A leucine on a helix of the target, an XRE family transcriptional regulator from Gammaproteobacteria, lay among the heavy-chain side chains of the starting antibody Fv. All structures and binding effects described here were computed, not measured.

Target sequence: MKTNDESPFPKRLKEARKAKGLSQKQLGILAGMDQFAASARMNQYEKGVHSPDFKTVKALADILEVPTAYLYCVEDELANKILNFMN

Starting Fv: VH: QVQLVQSGAEVKKPGASVKVSCKASGYTFTDYFINWMRQAPGQGLEWMGWIYPKNGLAKYADKFQGRVTFTLDTSISTAYMELSRLRSDDTAVYYCARGTRRGPSYFAYWGQGTLVTVSS VL: DVVMTQSPLSLPVTLGQPASISCRSSQSFSNPIYPNNLHWYLQKPGQSPQLLIYKISNRASGVPDRFSGSGSGTDFTLKISRVEAEDVGVYYCMQSLQMPYTFGQGTKLEIK

In silico complex, binder last:
Amino acid sequence: MKTNDESPFPKRLKEARKAKGLSQKQLGILAGMDQFAASARMNQYEKGVHSPDFKTVKALADILEVPTAYLYCVEDELANKILNFMN
Amino acid sequence: QVQLVQSGAEVKKPGASVKVSCKASGYTFTDYFINWMRQAPGQGLEWMGWIYPKNGLAKYADKFQGRVTFTLDTSISTAYMELSRLRSDDTAVYYCARGTRRGPSYFAYWGQGTLVTVSS
Amino acid sequence: DVVMTQSPLSLPVTLGQPASISCRSSQSFSNPIYPNNLHWYLQKPGQSPQLLIYKISNRASGVPDRFSGSGSGTDFTLKISRVEAEDVGVYYCMQSLQMPYTFGQGTKLEIK
């Protein structure tokens, strides 16, 4: 267990995916994952069990139309500013 | 620079199918969603769905589910829309349009349109 | 489905005068990530639609600064500060908040 050193990536990924109206499987496939593994891999990312490599993060951010920095931004106010910068 | 060039006008009978092509140039075809819309004569625009050329995943508006199929030939940077079991109210101009970089949310580049006329 | 309602449907305007087009949605744009997926297109006579404004207020490439967009919630507005002859055509708002994406019924702008 890490001491309060939690990545915001699982939370921000899940929020952006739901806001886009995509299932875990749909987002995974669009990001280039194998159709038989996409749902499981995406669920592991959203649960924080596994972290995607940077190539996968770029693909996810592109499909979700959010900056990569948004997905890793701990501070909610700054995360909102990052979203508005791209909008 | 960026161009979407569609196939020519078609005249079809009820019950037939039509396949409209959309050839892309001036950008990396696999990086951008292709959306399909139609516009009945004198009417507004109607979204039919999108396809992502990188992997072929498509989404269709519910009213077209089961009658429309989006396909690709990435070797010639071309998307296709096939509409089956045509009815007279399918008479419309059909458009392809390019989404944003890796997102389908709005369309900066449109094909010239393909008139499909369905008459007995 | 989200219904987009435009007003007016017909908009005759004197050259050089301002014009304003309203677009109202049947559902509030309250998505916390994508609160602004409302776009405007112009279809000039005999042409394909062209993007004017994306995400409420951003002008597409090559669109003159006399075009501006605004709004929030359910109410959105496209303004043309000084109408020119090349602005003639049908204006459509479109939502991409949720699928299916839907367009307003169109506003025909013409010079009187």

Numbering runs sequentially along each chain. Binder residues are marked heavy or light, and all others belong to the target. The parent is the best design at the time of each trial.

Trial 1 changed light Ile33, which rested against Ala19, Tyr70 and Leu83, to Gln. In prediction, the variant looked like a worse binder than the parent. It could not be placed reliably, but a polar amide probably suited this greasy patch poorly.

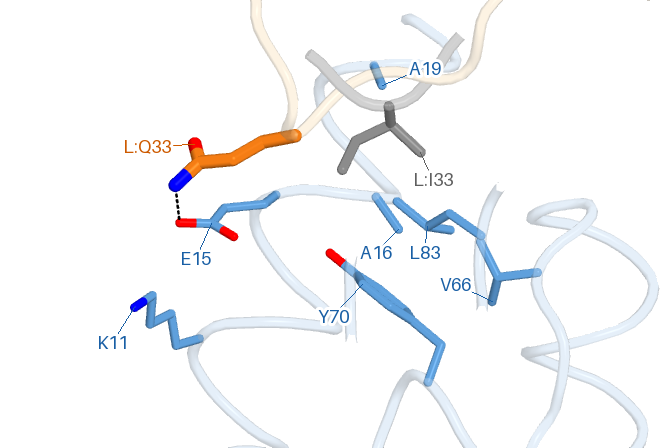
Light Ile33 to Gln near Ala19, Tyr70 and Leu83, with the old side chain gray, the new one orange and target residues blue. Only one of the repeated predictions is pictured each time, with dashes for its possible hydrogen bonds; the text counts only contacts that most of the models share.

Trial 2 combined heavy Thr100 to Asn with heavy Gly103 to Lys. The threonine had hydrogen-bonded to Glu65, which the glycine grazed. The pair seemed unfavorable to predicted binding. No dependable structure emerged, though losing glycine's flexibility may have strained CDR-H3.

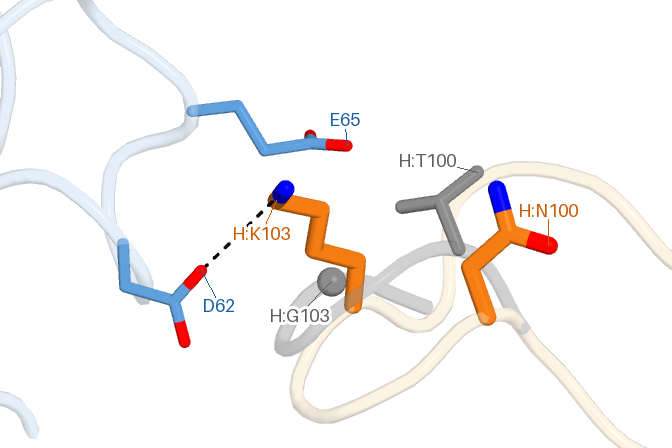
Heavy Thr100 to Asn and Gly103 to Lys, with target Asp62 and Glu65.

Trial 3 made heavy Asn55 to Leu and heavy Ser105 to Trp. The asparagine had touched Ile29 and Leu30 and hydrogen-bonded to the Ile29 backbone, while the serine bonded to Glu65. Predicted binding dropped sharply. The binding mode was uncertain, but replacing a small hydroxyl beside Glu65 with a bulky ring was a plausible cause.

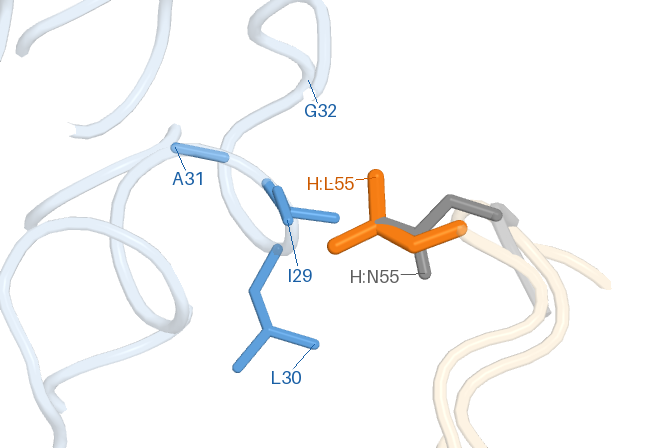
Heavy Asn55 to Leu beside Ile29 and Leu30, laid onto the parent's pose.

Trial 4 joined heavy Phe33 to Tyr, heavy Leu57 to Met and light Ile33 to Met. Both heavy residues had leaned on Leu30, and the isoleucine on Ala19, Tyr70 and Leu83. The computed verdict was greatly reduced binding. Either hydrophobic patch may have been disturbed, but there was no trustworthy structure to show it.

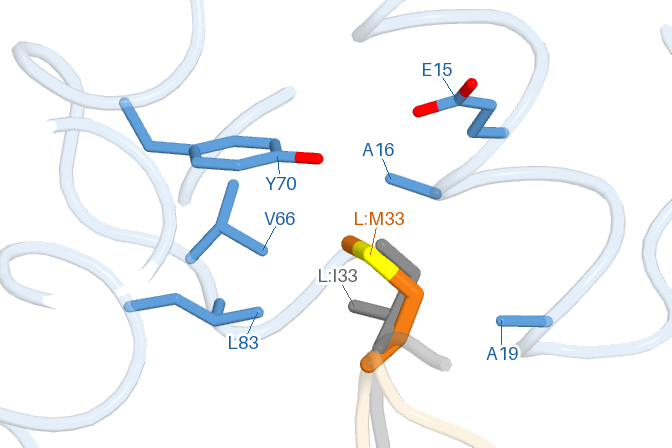
Light Ile33 to Met among Ala19, Tyr70 and Leu83.

Trial 5 paired heavy Asn55 to Thr, beside Ile29 and Leu30, with heavy Arg102 to Val, where arginine had skimmed Asp62 and Ile63. The change greatly increased predicted affinity, and the variant became the parent. Threonine kept both neighbors without the backbone hydrogen bond, and valine settled against Asp62. Heavy Ser105 added a backbone hydrogen bond with Glu65, and light Ile33 reached Glu15. The compact, branched side chains may have seated the loops better, though neither was tested alone.

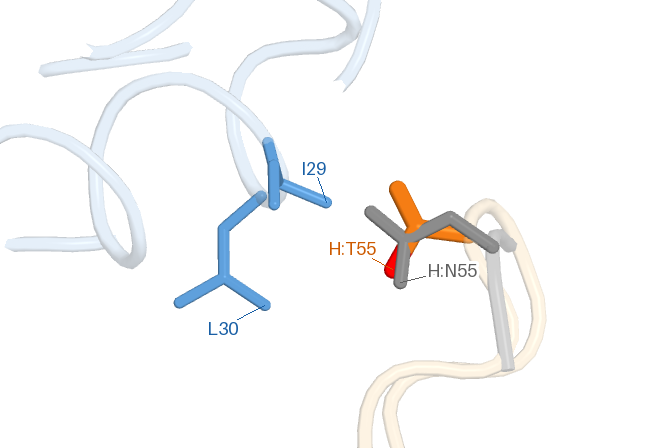
Heavy Asn55 to Thr next to Ile29 and Leu30.

Trial 6 made heavy Tyr52 to Ser and light Leu97 to Phe. The tyrosine had lain against Leu30 and Ile63, and the leucine had brushed Ala19. Together the substitutions disfavored modelled binding. Serine hydrogen-bonded to Asp62, phenylalanine grazed Lys20, and the Fv shifted, taking heavy Phe33 and heavy Trp50 off Leu30 and onto Asp62. The tyrosine ring had probably held this aromatic cluster over nonpolar surface.

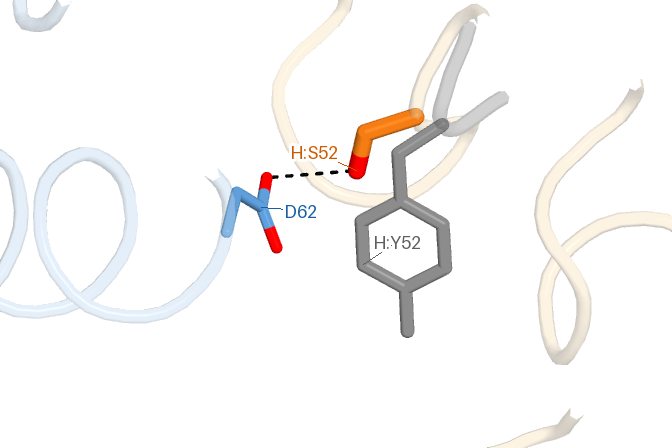
Heavy Tyr52 to Ser near Asp62, with the parent laid onto the new pose.

Trial 7 brought heavy Val102 to Lys, heavy Pro104 to His and light Lys55 to Phe. Valine had rested on Asp62, proline had skimmed Glu65, and the light-chain lysine lacked a steady partner. The modelled variant looked like a worse binder than the parent. Histidine made a backbone hydrogen bond with Glu65 and phenylalanine met Asn87, but the new lysine only brushed Asp62, Ile63 and Glu65. Losing valine's packing may have outweighed the gains.

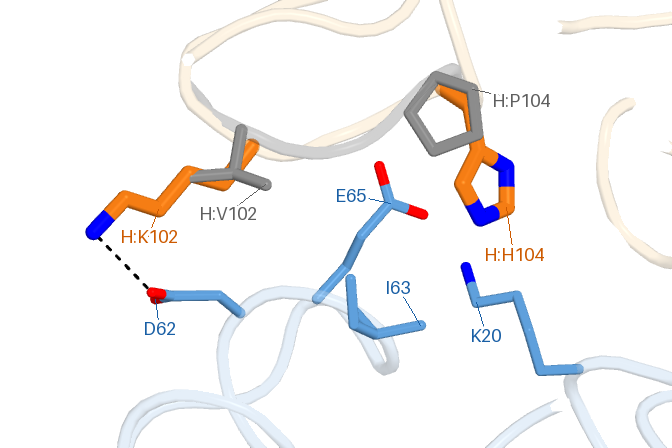
Heavy Val102 to Lys and Pro104 to His, with target Asp62, Ile63 and Glu65.

Trial 8 combined heavy Tyr52 to Leu, heavy Lys59 to Gln and, in the framework, light Tyr54 to Thr. The first residue had covered Leu30 and Ile63, while the others just reached Gln26 and Asn87, respectively. The set seemed strongly unfavorable to predicted binding. No clear placement resulted, and loss of the heavy-chain ring was a likely contributor.

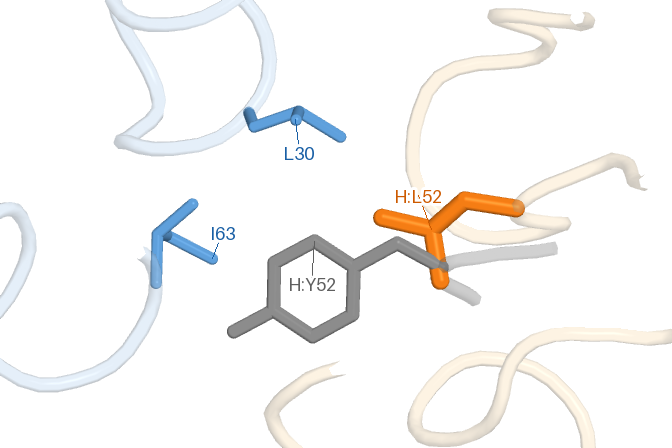
Heavy Tyr52 to Leu beside Leu30 and Ile63.

Trial 9 made heavy Leu57 to Asp and heavy Arg101 to Tyr. The leucine had contacted Gln26 and Leu30, and the arginine nothing consistently. Computed binding dropped steeply. The complex was poorly defined, but a carboxylate against Leu30 would probably shed water without gaining a partner.

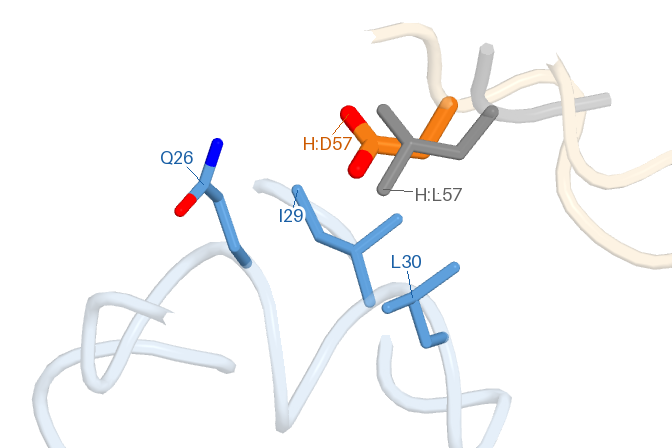
Heavy Leu57 to Asp near Gln26, Ile29 and Leu30.

Trial 10 changed light Pro35, which had no lasting target contact, to Lys. The predicted verdict was improved binding, and the substitution was carried forward. Lysine hydrogen-bonded to Asn80, and neighboring light Asn36 gained a bond to Asn84. A long, flexible donor apparently reached polar surface that proline could not.

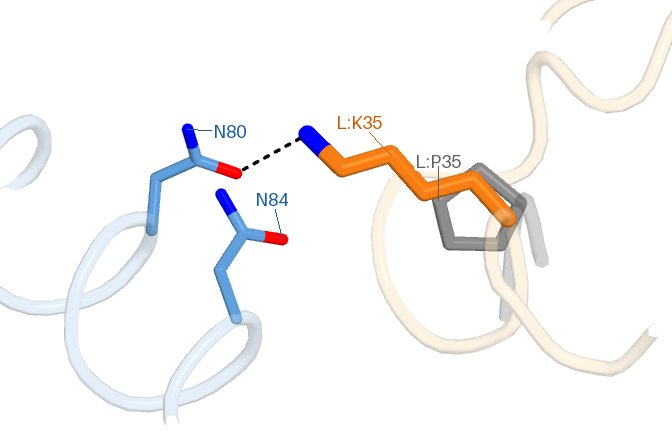
Light Pro35 to Lys with Asn80 and Asn84.

Trial 11 joined heavy Trp50 to Leu, light Ile33 to Trp and light Lys55 to Tyr. Tryptophan had pressed on Leu30, isoleucine had sat among Glu15, Ala16, Tyr70 and Leu83, and lysine had grazed Glu65 and Asn87. The change greatly decreased predicted affinity. With no reliable structure, one guess was a gap at Leu30 combined with crowding near Leu83.

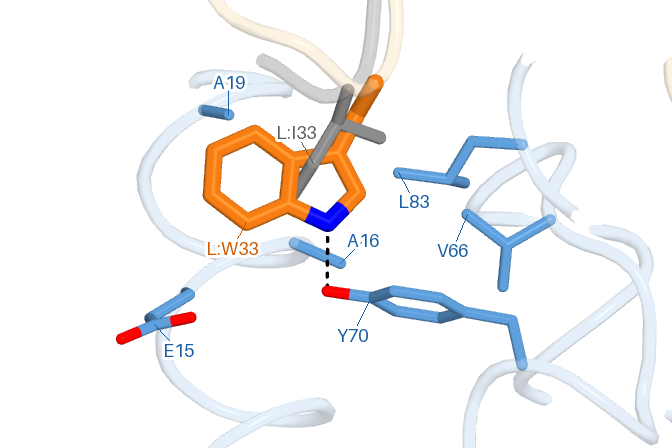
Light Ile33 to Trp among Glu15, Ala16, Tyr70 and Leu83.

Trial 12 changed heavy Gly103, in faint contact with Asp62 and Glu65, to Asp. This strongly disfavored modelled binding. The new contacts were uncertain, but the two target acids would likely repel another, and the loop may also have needed glycine.

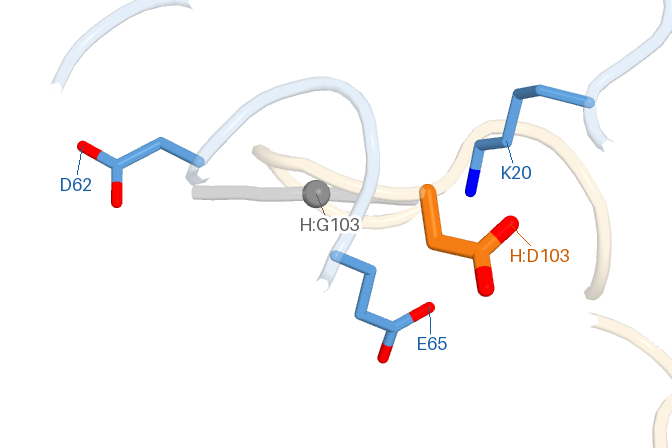
Heavy Gly103 to Asp near Lys20, Asp62 and Glu65.

Trial 13 changed heavy Tyr52, still against Leu30 and Ile63, to Met. The variant looked like a far worse binder than the parent in prediction. Methionine merely skimmed Leu30, Asp62 and Ile63, while heavy Thr55 lost its packing against Leu30 and heavy Val102 against Asp62. A flexible chain apparently could not support the neighboring contacts as the ring had.

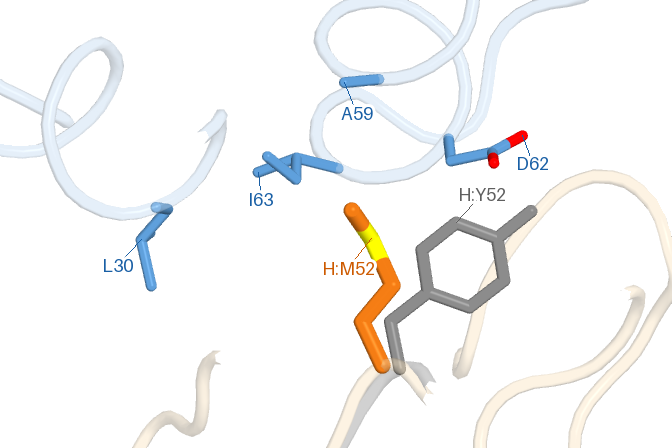
Heavy Tyr52 to Met near Leu30, Asp62 and Ile63, with the parent laid onto the new pose.

Trial 14 changed light Asn58, then lying against Met86, to Met. The substitution seemed inconsequential for predicted binding and was not kept. Methionine made the same contact, suggesting a tolerant edge position.

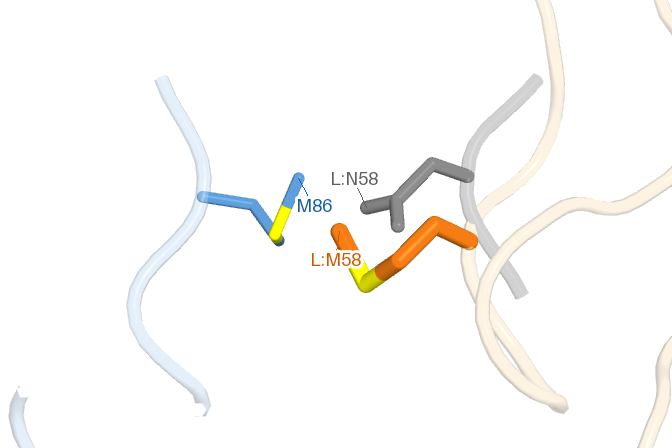
Light Asn58 to Met beside target Met86.

Trial 15 combined heavy Thr100 to Leu, heavy Pro104 to Ser and light Pro32 to Ser. The threonine by now had no steady contact, the heavy proline grazed Glu65, and the light proline grazed Asn80 and Leu83. Predicted binding rose, and all three were kept. Leucine found no stable partner, the heavy and light serines brushed Glu65 and Ala19, respectively, and light Ile33 lost its packing with Tyr70. These contacts did not explain the gain.

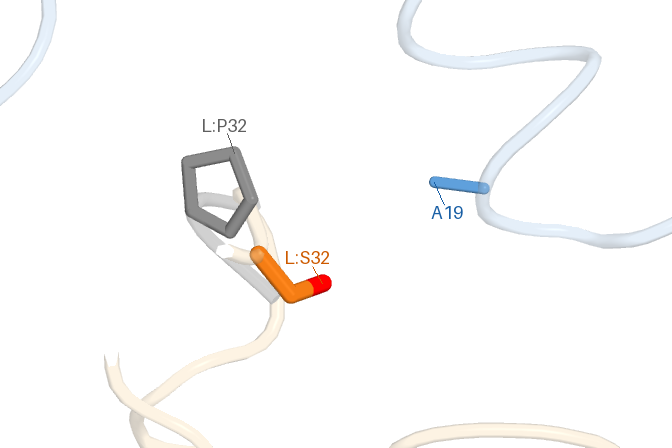
Light Pro32 to Ser near Ala19.

Trial 16 changed heavy Ser105, which held Glu65 through side-chain and backbone hydrogen bonds, to Leu. The computed verdict was reduced binding. Leucine made only glancing contact with Lys20 and Glu65, and although light Lys55 met Asn87, light Ile33 came off Ala19. The lost hydrogen bonds were the likeliest reason.

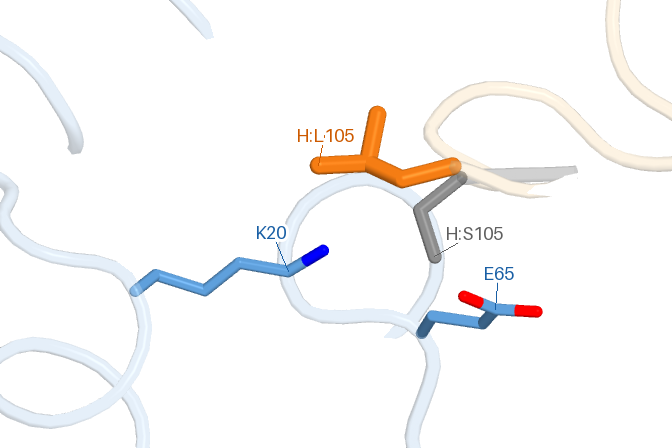
Heavy Ser105 to Leu with Lys20 and Glu65.

The best design came from trial 15 and was predicted to bind far better than the start, with a confidently modelled interface. Its heavy chain carried Asn55 to Thr, Thr100 to Leu, Arg102 to Val and Pro104 to Ser, and its light chain Pro32 to Ser and Pro35 to Lys.

Final Fv: VH: QVQLVQSGAEVKKPGASVKVSCKASGYTFTDYFINWMRQAPGQGLEWMGWIYPKTGLAKYADKFQGRVTFTLDTSISTAYMELSRLRSDDTAVYYCARGLRVGSSYFAYWGQGTLVTVSS VL: DVVMTQSPLSLPVTLGQPASISCRSSQSFSNSIYKNNLHWYLQKPGQSPQLLIYKISNRASGVPDRFSGSGSGTDFTLKISRVEAEDVGVYYCMQSLQMPYTFGQGTKLEIK

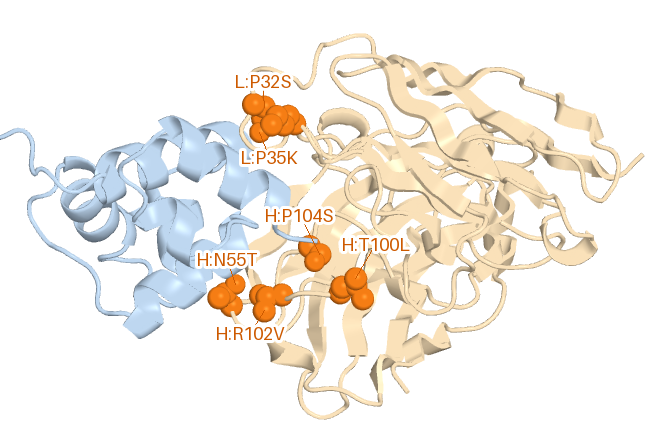
The final complex, with the target pale blue, the binder pale orange and side chains that differ from the start as orange spheres.

The predictions favored covering Ile29, Leu30 and Ile63 with aromatic heavy Phe33, Trp50 and Tyr52, flanked by uncharged heavy Thr55 and Leu57. Along Asp62 and Glu65 they favored small residues: heavy Val102 for packing, heavy Gly103 in the loop and heavy Ser105 for hydrogen bonds. Light Ile33 supplied a branched hydrophobe for Ala19 and Leu83, light Tyr34 (never varied) bonded to the Leu64 backbone, and polar light Lys35 and Asn36 engaged target Asn80 and Asn84.

Single substitutions argued against methionine at heavy 52, an acid at heavy 103, leucine at heavy 105 and a polar amide at light 33. Every variant that replaced heavy Tyr52, Gly103 or Ser105, or light Ile33, was predicted to bind worse. An acid at heavy 57 and a smaller side chain at heavy 50 also looked worth avoiding, though that evidence came only from combined substitutions.